What a minibinder needs to hold on to bS18 N-acetyltransferase

The target is [Ribosomal protein bS18]-alanine N-acetyltransferase, a bacterial enzyme, and the binder is a 94-residue minibinder.

Target sequence: MRIERVSFPKPWTRAMFEGELKNPVSSAYTLKVRPDDDELAAYIVFWIVHGEAHILNIAVDPRWRGRGVASRLLGFVLQIMKRRMVYEVFLEVRVSNEYAKSLYKKFGFREAFIRRNYYGDEDAIVMVLDL

Starting design: MPEIKFPKDPKKAVEEAKENYKEWAEALYEESKDAEELEAEYDKVMKAFKKKLKEMKAEANDLESQQYFLDFLDVFFFYAIEMNKLIEEKEAEQ

Predicted structure:
């Protein structure tokens, strides 16, 4: 598996990132199953603005769950954020998503705020990491 | 620089704040002679915005003030996105 930065022009996974890649503060990274294949094991999308970061999405293909893929990708991106002088990282997670909350807590994220009805059918917990 | 305030209606407050900051961003774009000048103004505004955000976070001790902080955080990213788009547009004019 290989972590790759998505940049324009990128023929694989283009549709997944097309709308967000128009945003000048967005970054996206993918973890490919094979270098010559469009098959993704995972991806992460985030914003960085003046030391503040917001992770918009981390997704792992169901076939690759339970193998530390999300941890590997998140750990890689947090090192990038540290090098870019990010001091504070925010994300949202469903209040019911115990797996994701446990994962984020391992990296030092703490539950800090609630966004009511953020998902329409469920509240979000806003988790914060100080870098 | 617009004063960072919210109107009485919280939902309307975020949208009004976004609109006010967007109008200000467009005014800075029109007034700036080049992208370097616009970016310098952006950096100054973002420093002030970050200071206010830190103050609001430190004072967010109940549900409503925490919601105000989160709303301001959303406006912070919105403004940054809008200004970066305008900076890119100004660069393209050069």
């Amino acid at each position: 598996m290989r972590i790759e930065r998505v940049s324009f022009p990128k023929p694989w996974t283009r549709a997944m990132f097309e709308g967000e890649l128009k945003n000048p503060v967005s970054s996206a990274y993918t973890l490919k199953v094979r270098p010559d294949d469009d098959e993704l094991a995972a991806y992460i999308v985030f914003w960085i603005v003046h030391g503040e970061a917001h992770i918009l999405n981390i997704a792992v293909d169901p076939r690759w769950r339970g193998r530390g893929v999300a941890s590997r990708l998140l750990g890689f991106v947090l090192q990038i954020m540290k090098r870019r002088m990010v001091y504070e990282v925010f994300l949202e997670v469903r209040v019911s998503n115990e797996y994701a909350k446990s994962l984020y807590k391992k990296f030092g994220f703490r539950e800090a705020f609630i966004r009511r009805n953020y998902y329409g059918d469920e509240d979000a917990i806003v988790m914060v990491l100080d870098l | 620089m617009p004063e960072i305030k919210f109107p009485k209606d919280p939902k309307k407050a975020v949208e009004e704040a976004k609109e006010n900051y967007k109008e200000w961003a467009e005014a800075l774009y029109e007034e700036s002679k080049d992208a370097e000048e616009l970016e310098a103004e952006y950096d100054k505004v973002m420093k002030a915005f970050k200071k206010k955000l830190k103050e609001m976070k430190a004072e967010a001790n109940d549900l409503e003030s925490q919601q105000y902080f989160l709303d301001f955080l959303d406006v912070f990213f919105f403004y940054a996105i809008e200004m970066n788009k305008l900076i890119e547009e100004k660069e393209a004019e050069q």

Every structure here is a computed model, and every verdict on binding comes from a predicted interface score, not from an experiment.

Step 1. Judge the L73A plus D74Q variant: does binding to the target drop? Both positions are on the binder's helix 3. In the starting design, which is the first baseline, L73 rests against the target's F90, and D74 forms a salt bridge with the target's R115.

Result: Yes, a large drop is predicted, so the baseline stays. The model gives no trustworthy pose for this variant, so its new contacts can't be read. Alanine is smaller than leucine and glutamine carries no charge to pair with R115, so either loss may contribute; the pair can't be split.

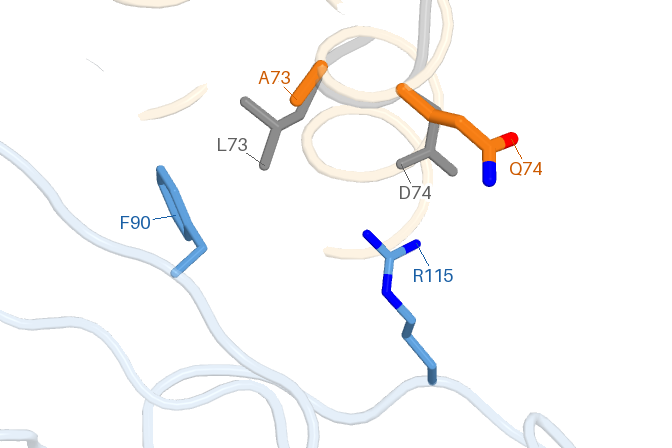
Close-up of L73A and D74Q laid onto the earlier design's pose, with the old side chains in gray, the new ones in orange, and the target's F90 and R115 in blue. Each close-up shows one of several predicted models, with close polar atoms joined by dashes; the discussion ignores those that don't recur across predictions.

Step 2. After E88A, does the binder bind the target more or less avidly? The binder's own E88 sits on helix 3, where it makes only glancing contact with the target's P24.

Result: Apparently neither; predicted binding is about the same, and the baseline stays. A88 has no lasting contact with the target. The glutamate was probably contributing little, since proline offers no charge for it to pair with.

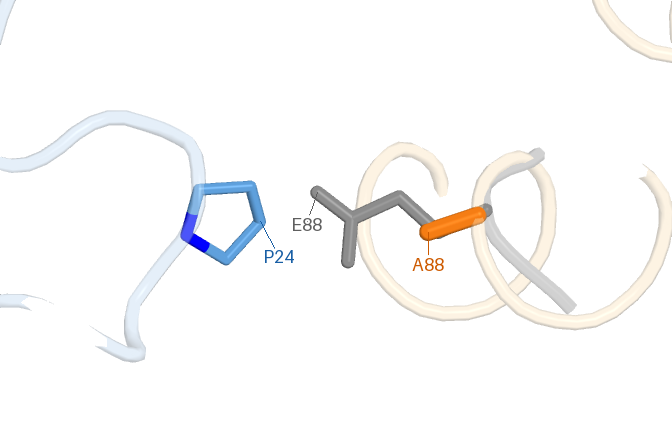
Close-up of E88A on the binder, with the target's P24.

Step 3. Tighter or looser binding after D43S plus L70K? D43, on helix 2, hydrogen-bonds to the target's H50 and lies against it. L70, on helix 3, nestles among the target's F113, R115 and V126.

Result: Much looser, by prediction, and the baseline stays. No reliable pose comes back, so the fate of either contact is unknown. One plausible cause is the lysine, which puts a positive charge where a greasy side chain had been, close to the target's own R115. The serine could matter too.

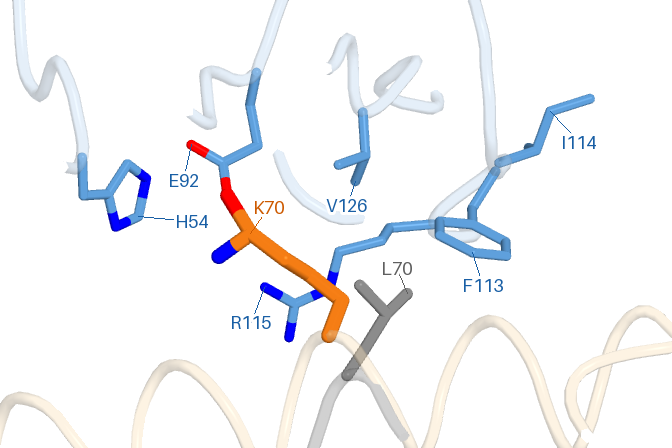
Close-up of L70K, with the target's H54, E92, F113, I114, R115 and V126.

Step 4. If you tried K54Y plus F69W in the binder, what outcome for binding would you anticipate? K54, on helix 2, lies against the target's Y87. F69, on helix 3, touches two aromatic residues of the target, F90 and F113.

Result: A steep decline is predicted, and the baseline stays. Y54 finds no stable partner on the target, and W69 keeps F113 but loses F90. Tryptophan is aromatic too, so its larger size may be the problem at 69, though the two mutations were made together.

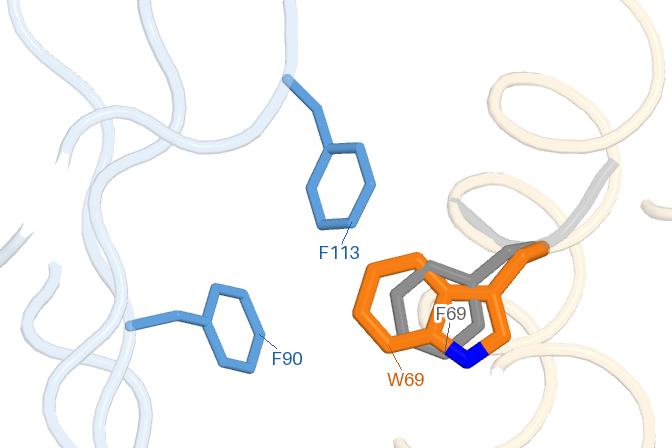
Close-up of F69W, with the target's F90 and F113.

Step 5. Does F77I weaken binding to the target? F77 is on helix 3, and its ring reaches five target residues: W47, V49, E52, A53 and H54.

Result: Yes, a large drop is predicted, and the baseline stays. I77 touches only W47 and H54, and the binder's modelled pose shifts. Isoleucine is still greasy, but it is smaller than phenylalanine and has no aromatic ring, which probably leaves this patch poorly filled.

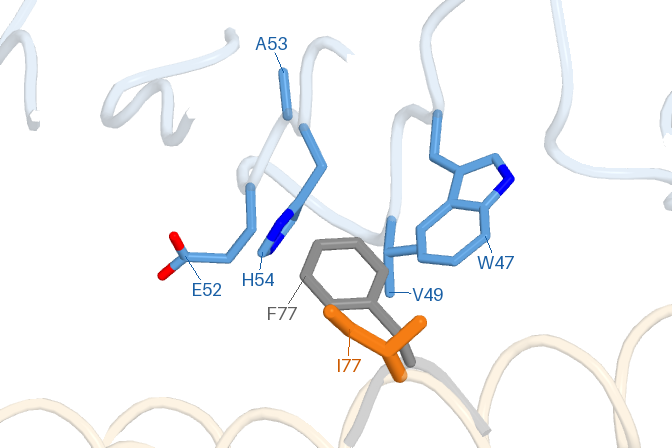
Close-up of F77I, with the target's W47, V49, E52, A53 and H54.

Step 6. After F77S, does the binder bind the target more or less avidly? The baseline still has F77 on helix 3, in contact with W47, V49, E52, A53 and H54 of the target.

Result: Far less avidly, according to the prediction, and the baseline stays. The model can't place this variant with confidence, so there are no new contacts to report. Serine is small and polar, a likely poor substitute for a large aromatic side chain.

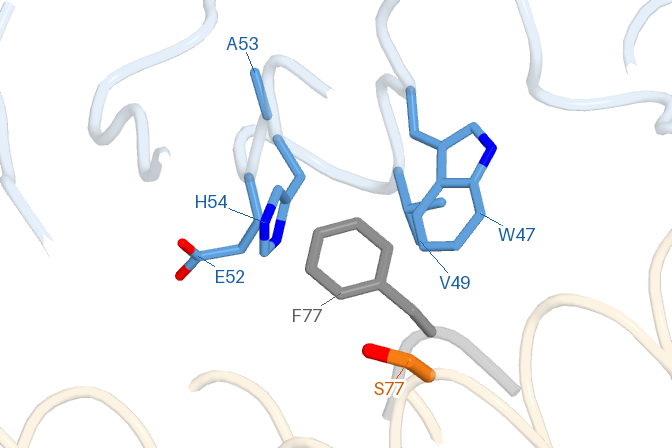
Close-up of F77S laid onto the earlier design's pose, with the target's W47, V49, E52, A53 and H54.

Step 7. Tighter or looser binding after F77V? The position is the same, and so is the phenylalanine being replaced, with its five target neighbors from W47 to H54.

Result: Much looser, the model predicts, and the baseline stays. Again the pose is too uncertain to read contacts from. Valine is greasy, so polarity can't be the complaint here; its small size and missing ring are the likelier ones.

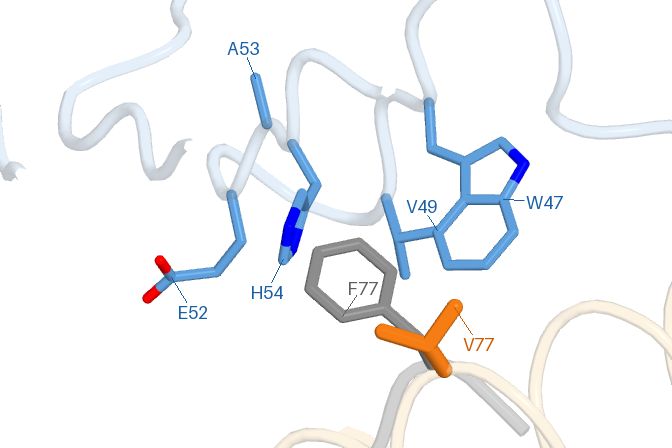
Close-up of F77V laid onto the earlier design's pose, with the target's W47, V49, E52, A53 and H54.

Step 8. If you tried F69H plus L73I in the binder, what outcome for binding would you anticipate? Both residues are on helix 3. F69 touches the target's F90 and F113, and L73 also leans on F90.

Result: A large decline is predicted, and the baseline stays. No dependable pose emerges. Histidine is more polar than phenylalanine, which may suit the two target phenylalanines badly. The leucine-to-isoleucine change is milder, but nothing here shows it to be harmless.

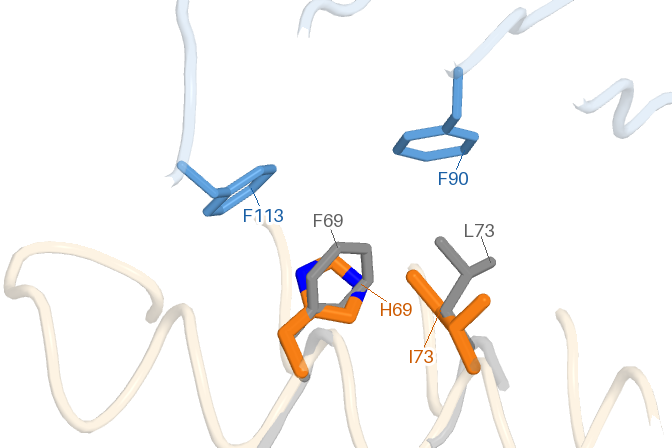
Close-up of F69H and L73I laid onto the earlier design's pose, with the target's F90 and F113.

Step 9. Judge the K54V plus I81N variant: does binding to the target drop? K54, on helix 2, lies against the target's Y87. I81, on helix 3, sits among the target's N23, V25 and W47.

Result: Yes, and the predicted drop is large; the baseline stays. The variant's pose can't be trusted. Asparagine is polar where isoleucine was greasy, a probable handicap beside V25 and W47, but the lysine was lost in the same step and may share the blame.

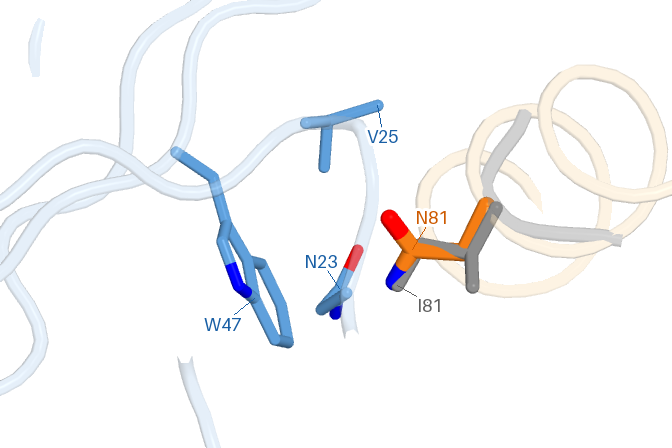
Close-up of I81N laid onto the earlier design's pose, with the target's N23, V25 and W47.

Step 10. After L63H plus I81L, does the binder bind the target more or less avidly? Both are on helix 3. L63 only grazes the target's R116, while I81 sits against N23, V25 and W47.

Result: Less avidly, by prediction, and the baseline stays. Yet the contacts look richer: H63 now rests on R116, L81 keeps all three neighbors and adds a hydrogen bond from its backbone to N23, and the binder's Q67 gains one to the backbone of I114. The binder's K85 does let go of P24, but the contacts don't really explain the result.

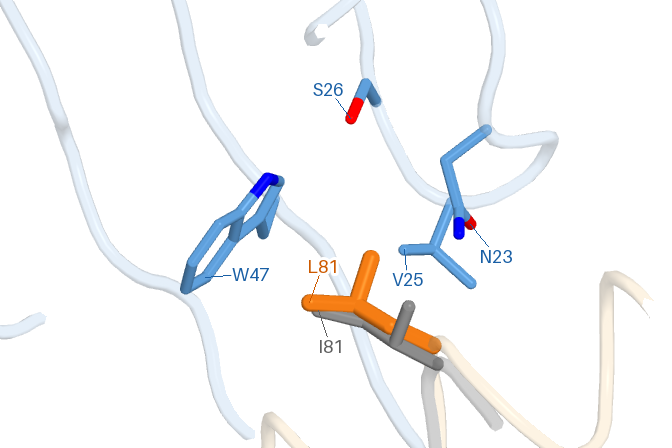
Close-up of I81L, with the target's N23, V25, S26 and W47.

Step 11. Tighter or looser binding after K57R plus A80G? K57, on helix 2, forms a salt bridge with the target's E88. A80, on helix 3, lies against the target's V49.

Result: Much tighter, the model predicts, so this double mutant becomes the new baseline. R57 keeps the salt bridge, as its positive charge allows, and G80 only brushes V25 and V49. Nearby, the binder's K50 gains a hydrogen bond to H50 but gives up its packing against Y87. These contacts don't account for so large a gain, and which mutation drives it is unknown.

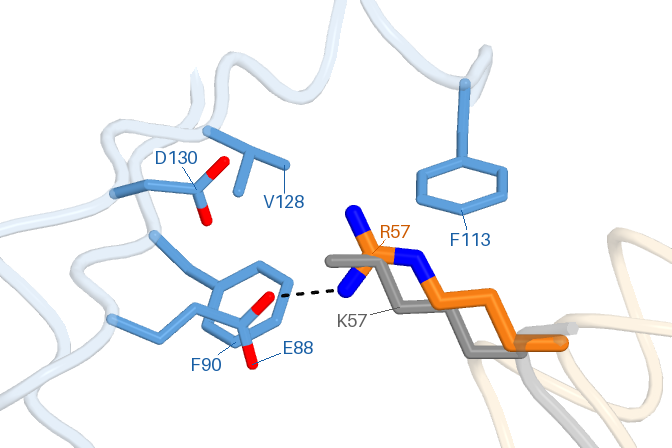
Close-up of K57R, with the target's E88, F90, F113, V128 and D130.

Step 12. If you tried Y42F plus F77M in the binder, what outcome for binding would you anticipate? Y42, on helix 2, lies against the target's H50. F77, on helix 3, still covers W47, V49, E52, A53 and H54.

Result: A large decline is predicted, and the baseline keeps R57 and G80. F42 has no stable target contact, and M77 holds only W47 and V49. K50 also loses H50, though K50 and K54 now touch Y87 and R57 pairs with D130. Methionine is greasy but not aromatic, which may again be the trouble at 77; Y42F could add to it.

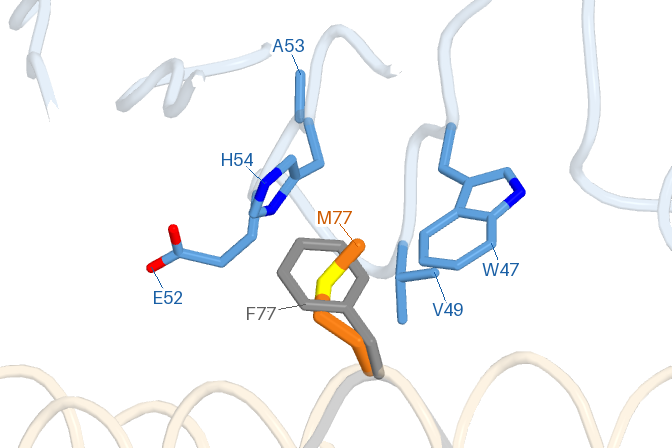
Close-up of F77M, with the target's W47, V49, E52, A53 and H54.

Step 13. Does R57F plus F76Y weaken binding to the target? R57, on helix 2, holds the salt bridge with the target's E88. F76, on helix 3, rests against the target's V49 and E52.

Result: Yes, it is predicted to drop, and the baseline stays. F57 moves onto F113, while Y76 keeps its two neighbors and adds a hydrogen bond to the backbone of H50. The binder's E88 also loses touch with P24. Losing the positive charge that paired with the target's E88 is a reasonable suspect, but the mutations weren't separated.

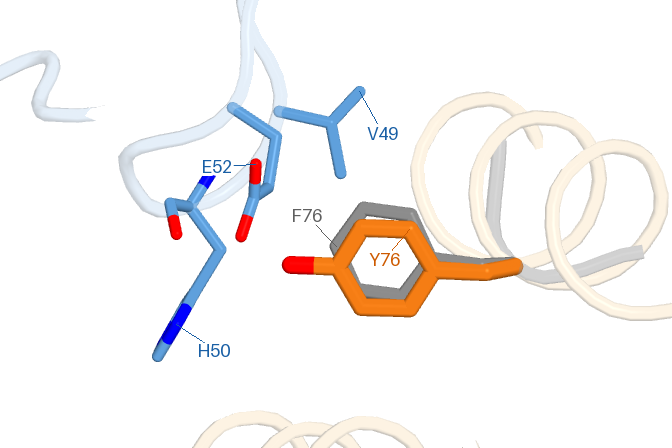
Close-up of F76Y, with the target's V49, H50 and E52.

Step 14. Tighter or looser binding after K47H? K47 is on helix 2, where it lies against the target's H50.

Result: Neither, really; predicted binding is about the same, and the baseline stays. H47 rests on H50 just as the lysine did, which fits the flat result.

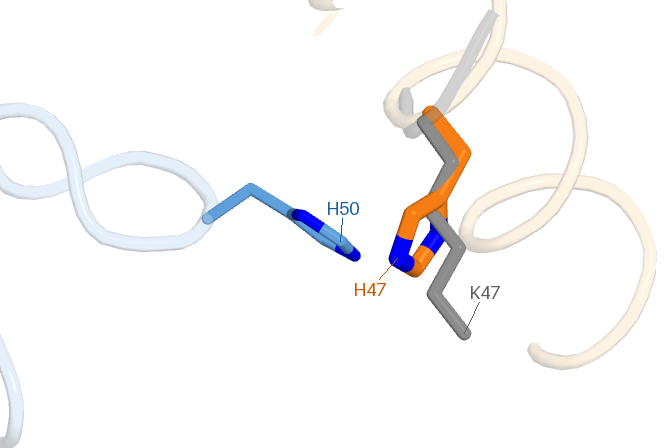
Close-up of K47H, with the target's H50.

Step 15. After L70E, does the binder bind the target more or less avidly? In the baseline, L70 on helix 3 touches the target's F113, R115 and V126.

Result: Far less avidly, by prediction, and the baseline stays. E70 keeps R115 and V126 but loses F113, and its negative charge lies close to that of the target's E92. That repulsion, plus a charge in a largely greasy spot, probably hurts. Farther along the helix, I81 loses N23, and N84 and K85 lose P24, while L63 gains R116 and F78 gains W47.

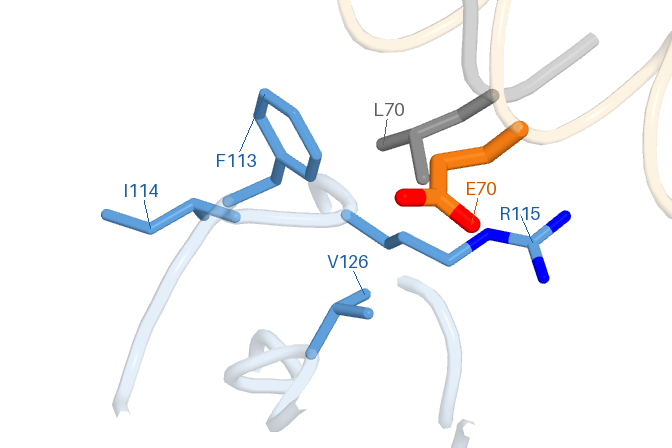
Close-up of L70E, with the target's F113, I114, R115 and V126.

Step 16. Judge the Q67E variant: does binding to the target drop? Q67 is on helix 3, and its side chain hydrogen-bonds to the backbone of the target's I114.

Result: No, it is predicted to climb, and Q67E joins K57R and A80G in the new baseline. E67 trades the hydrogen bond for a salt bridge with the target's R116. Opposite charges attract, so this pairing is the likely source of the gain.

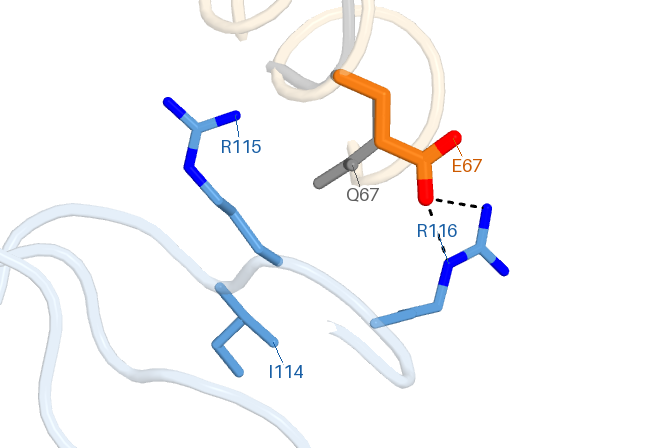
Close-up of Q67E, with the target's I114, R115 and R116.

Step 17. If you tried L70K in the binder, what outcome for binding would you anticipate? L70 still sits against F113, R115 and V126, and this time the lysine comes without any other mutation.

Result: A large decline is predicted, and the baseline stays. K70 touches the same three target residues, and the binder's K47 even gains H50. So the contact list alone doesn't show the damage. A positive charge beside R115, in a mostly greasy spot, is the likely cost.

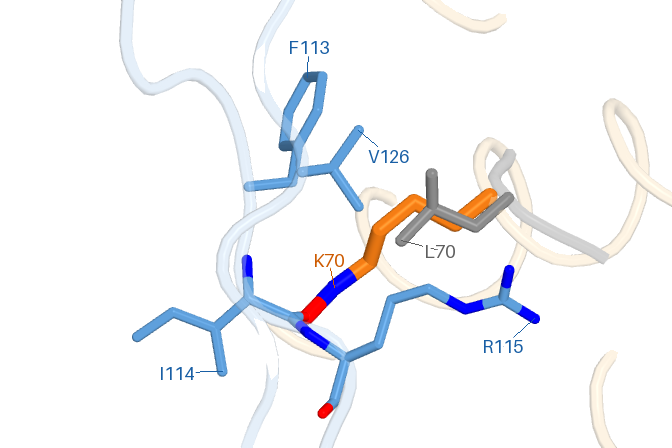
Close-up of L70K, with the target's F113, I114, R115 and V126.

Step 18. Does F78Y change how well the binder holds the target? F78 is on helix 3, at the margin of the interface, where it just grazes the target's W47.

Result: No, predicted binding holds about steady, and the baseline stays. Y78 makes the same slight contact. Tyrosine is also aromatic and close in size, so little has changed.

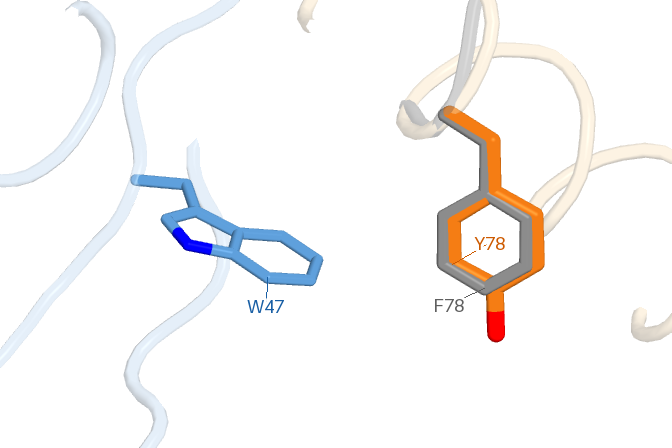
Close-up of F78Y, with the target's W47.

The best design overall is therefore the baseline from step 16, which carries K57R, A80G and Q67E. It is predicted to bind far better than the starting design.

Final design: MPEIKFPKDPKKAVEEAKENYKEWAEALYEESKDAEELEAEYDKVMKAFKKKLKEMRAEANDLESQEYFLDFLDVFFFYGIEMNKLIEEKEAEQ

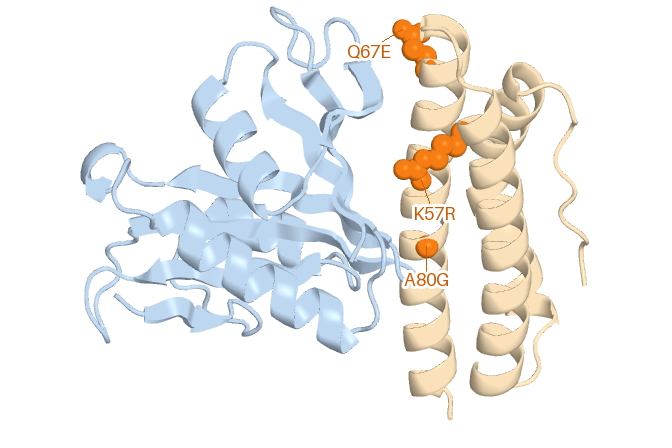
The whole final complex, with the target in pale blue, the binder in pale orange, and the side chains that differ from the start as orange spheres.

What does this target want from a binder? The predictions favor a greasy, aromatic core on helix 3 with well-matched charges around it.

F77 is the clearest case. Isoleucine, serine and valine each fail there alone, and methionine fails alongside Y42F, so the predictions favor keeping phenylalanine against W47, V49, E52, A53 and H54. L70 is nearly as clear: it should stay greasy against F113 and V126, since either charge is predicted to be very costly.

F69, L73 and I81 look like part of the same greasy surface, facing F90, F113, V25 and W47. Their mutations were all tested in pairs, so the case for keeping them is weaker.

At the rim, charge matters. A negative side chain at 67 is favored opposite R116, and a positive one at 57 opposite the target's E88, though arginine's advantage over lysine there was never separated from A80G. D74 facing R115 and D43 facing H50 also seem worth keeping, with the same caution about paired mutations.

Binder positions 47, 78 and 88 look forgiving, at least to the single changes tried. The main things to avoid are small or non-aromatic side chains at 77 and charges at 70. It also pays not to trust contact lists too far: L70K kept every contact of its leucine and was still predicted to bind far worse.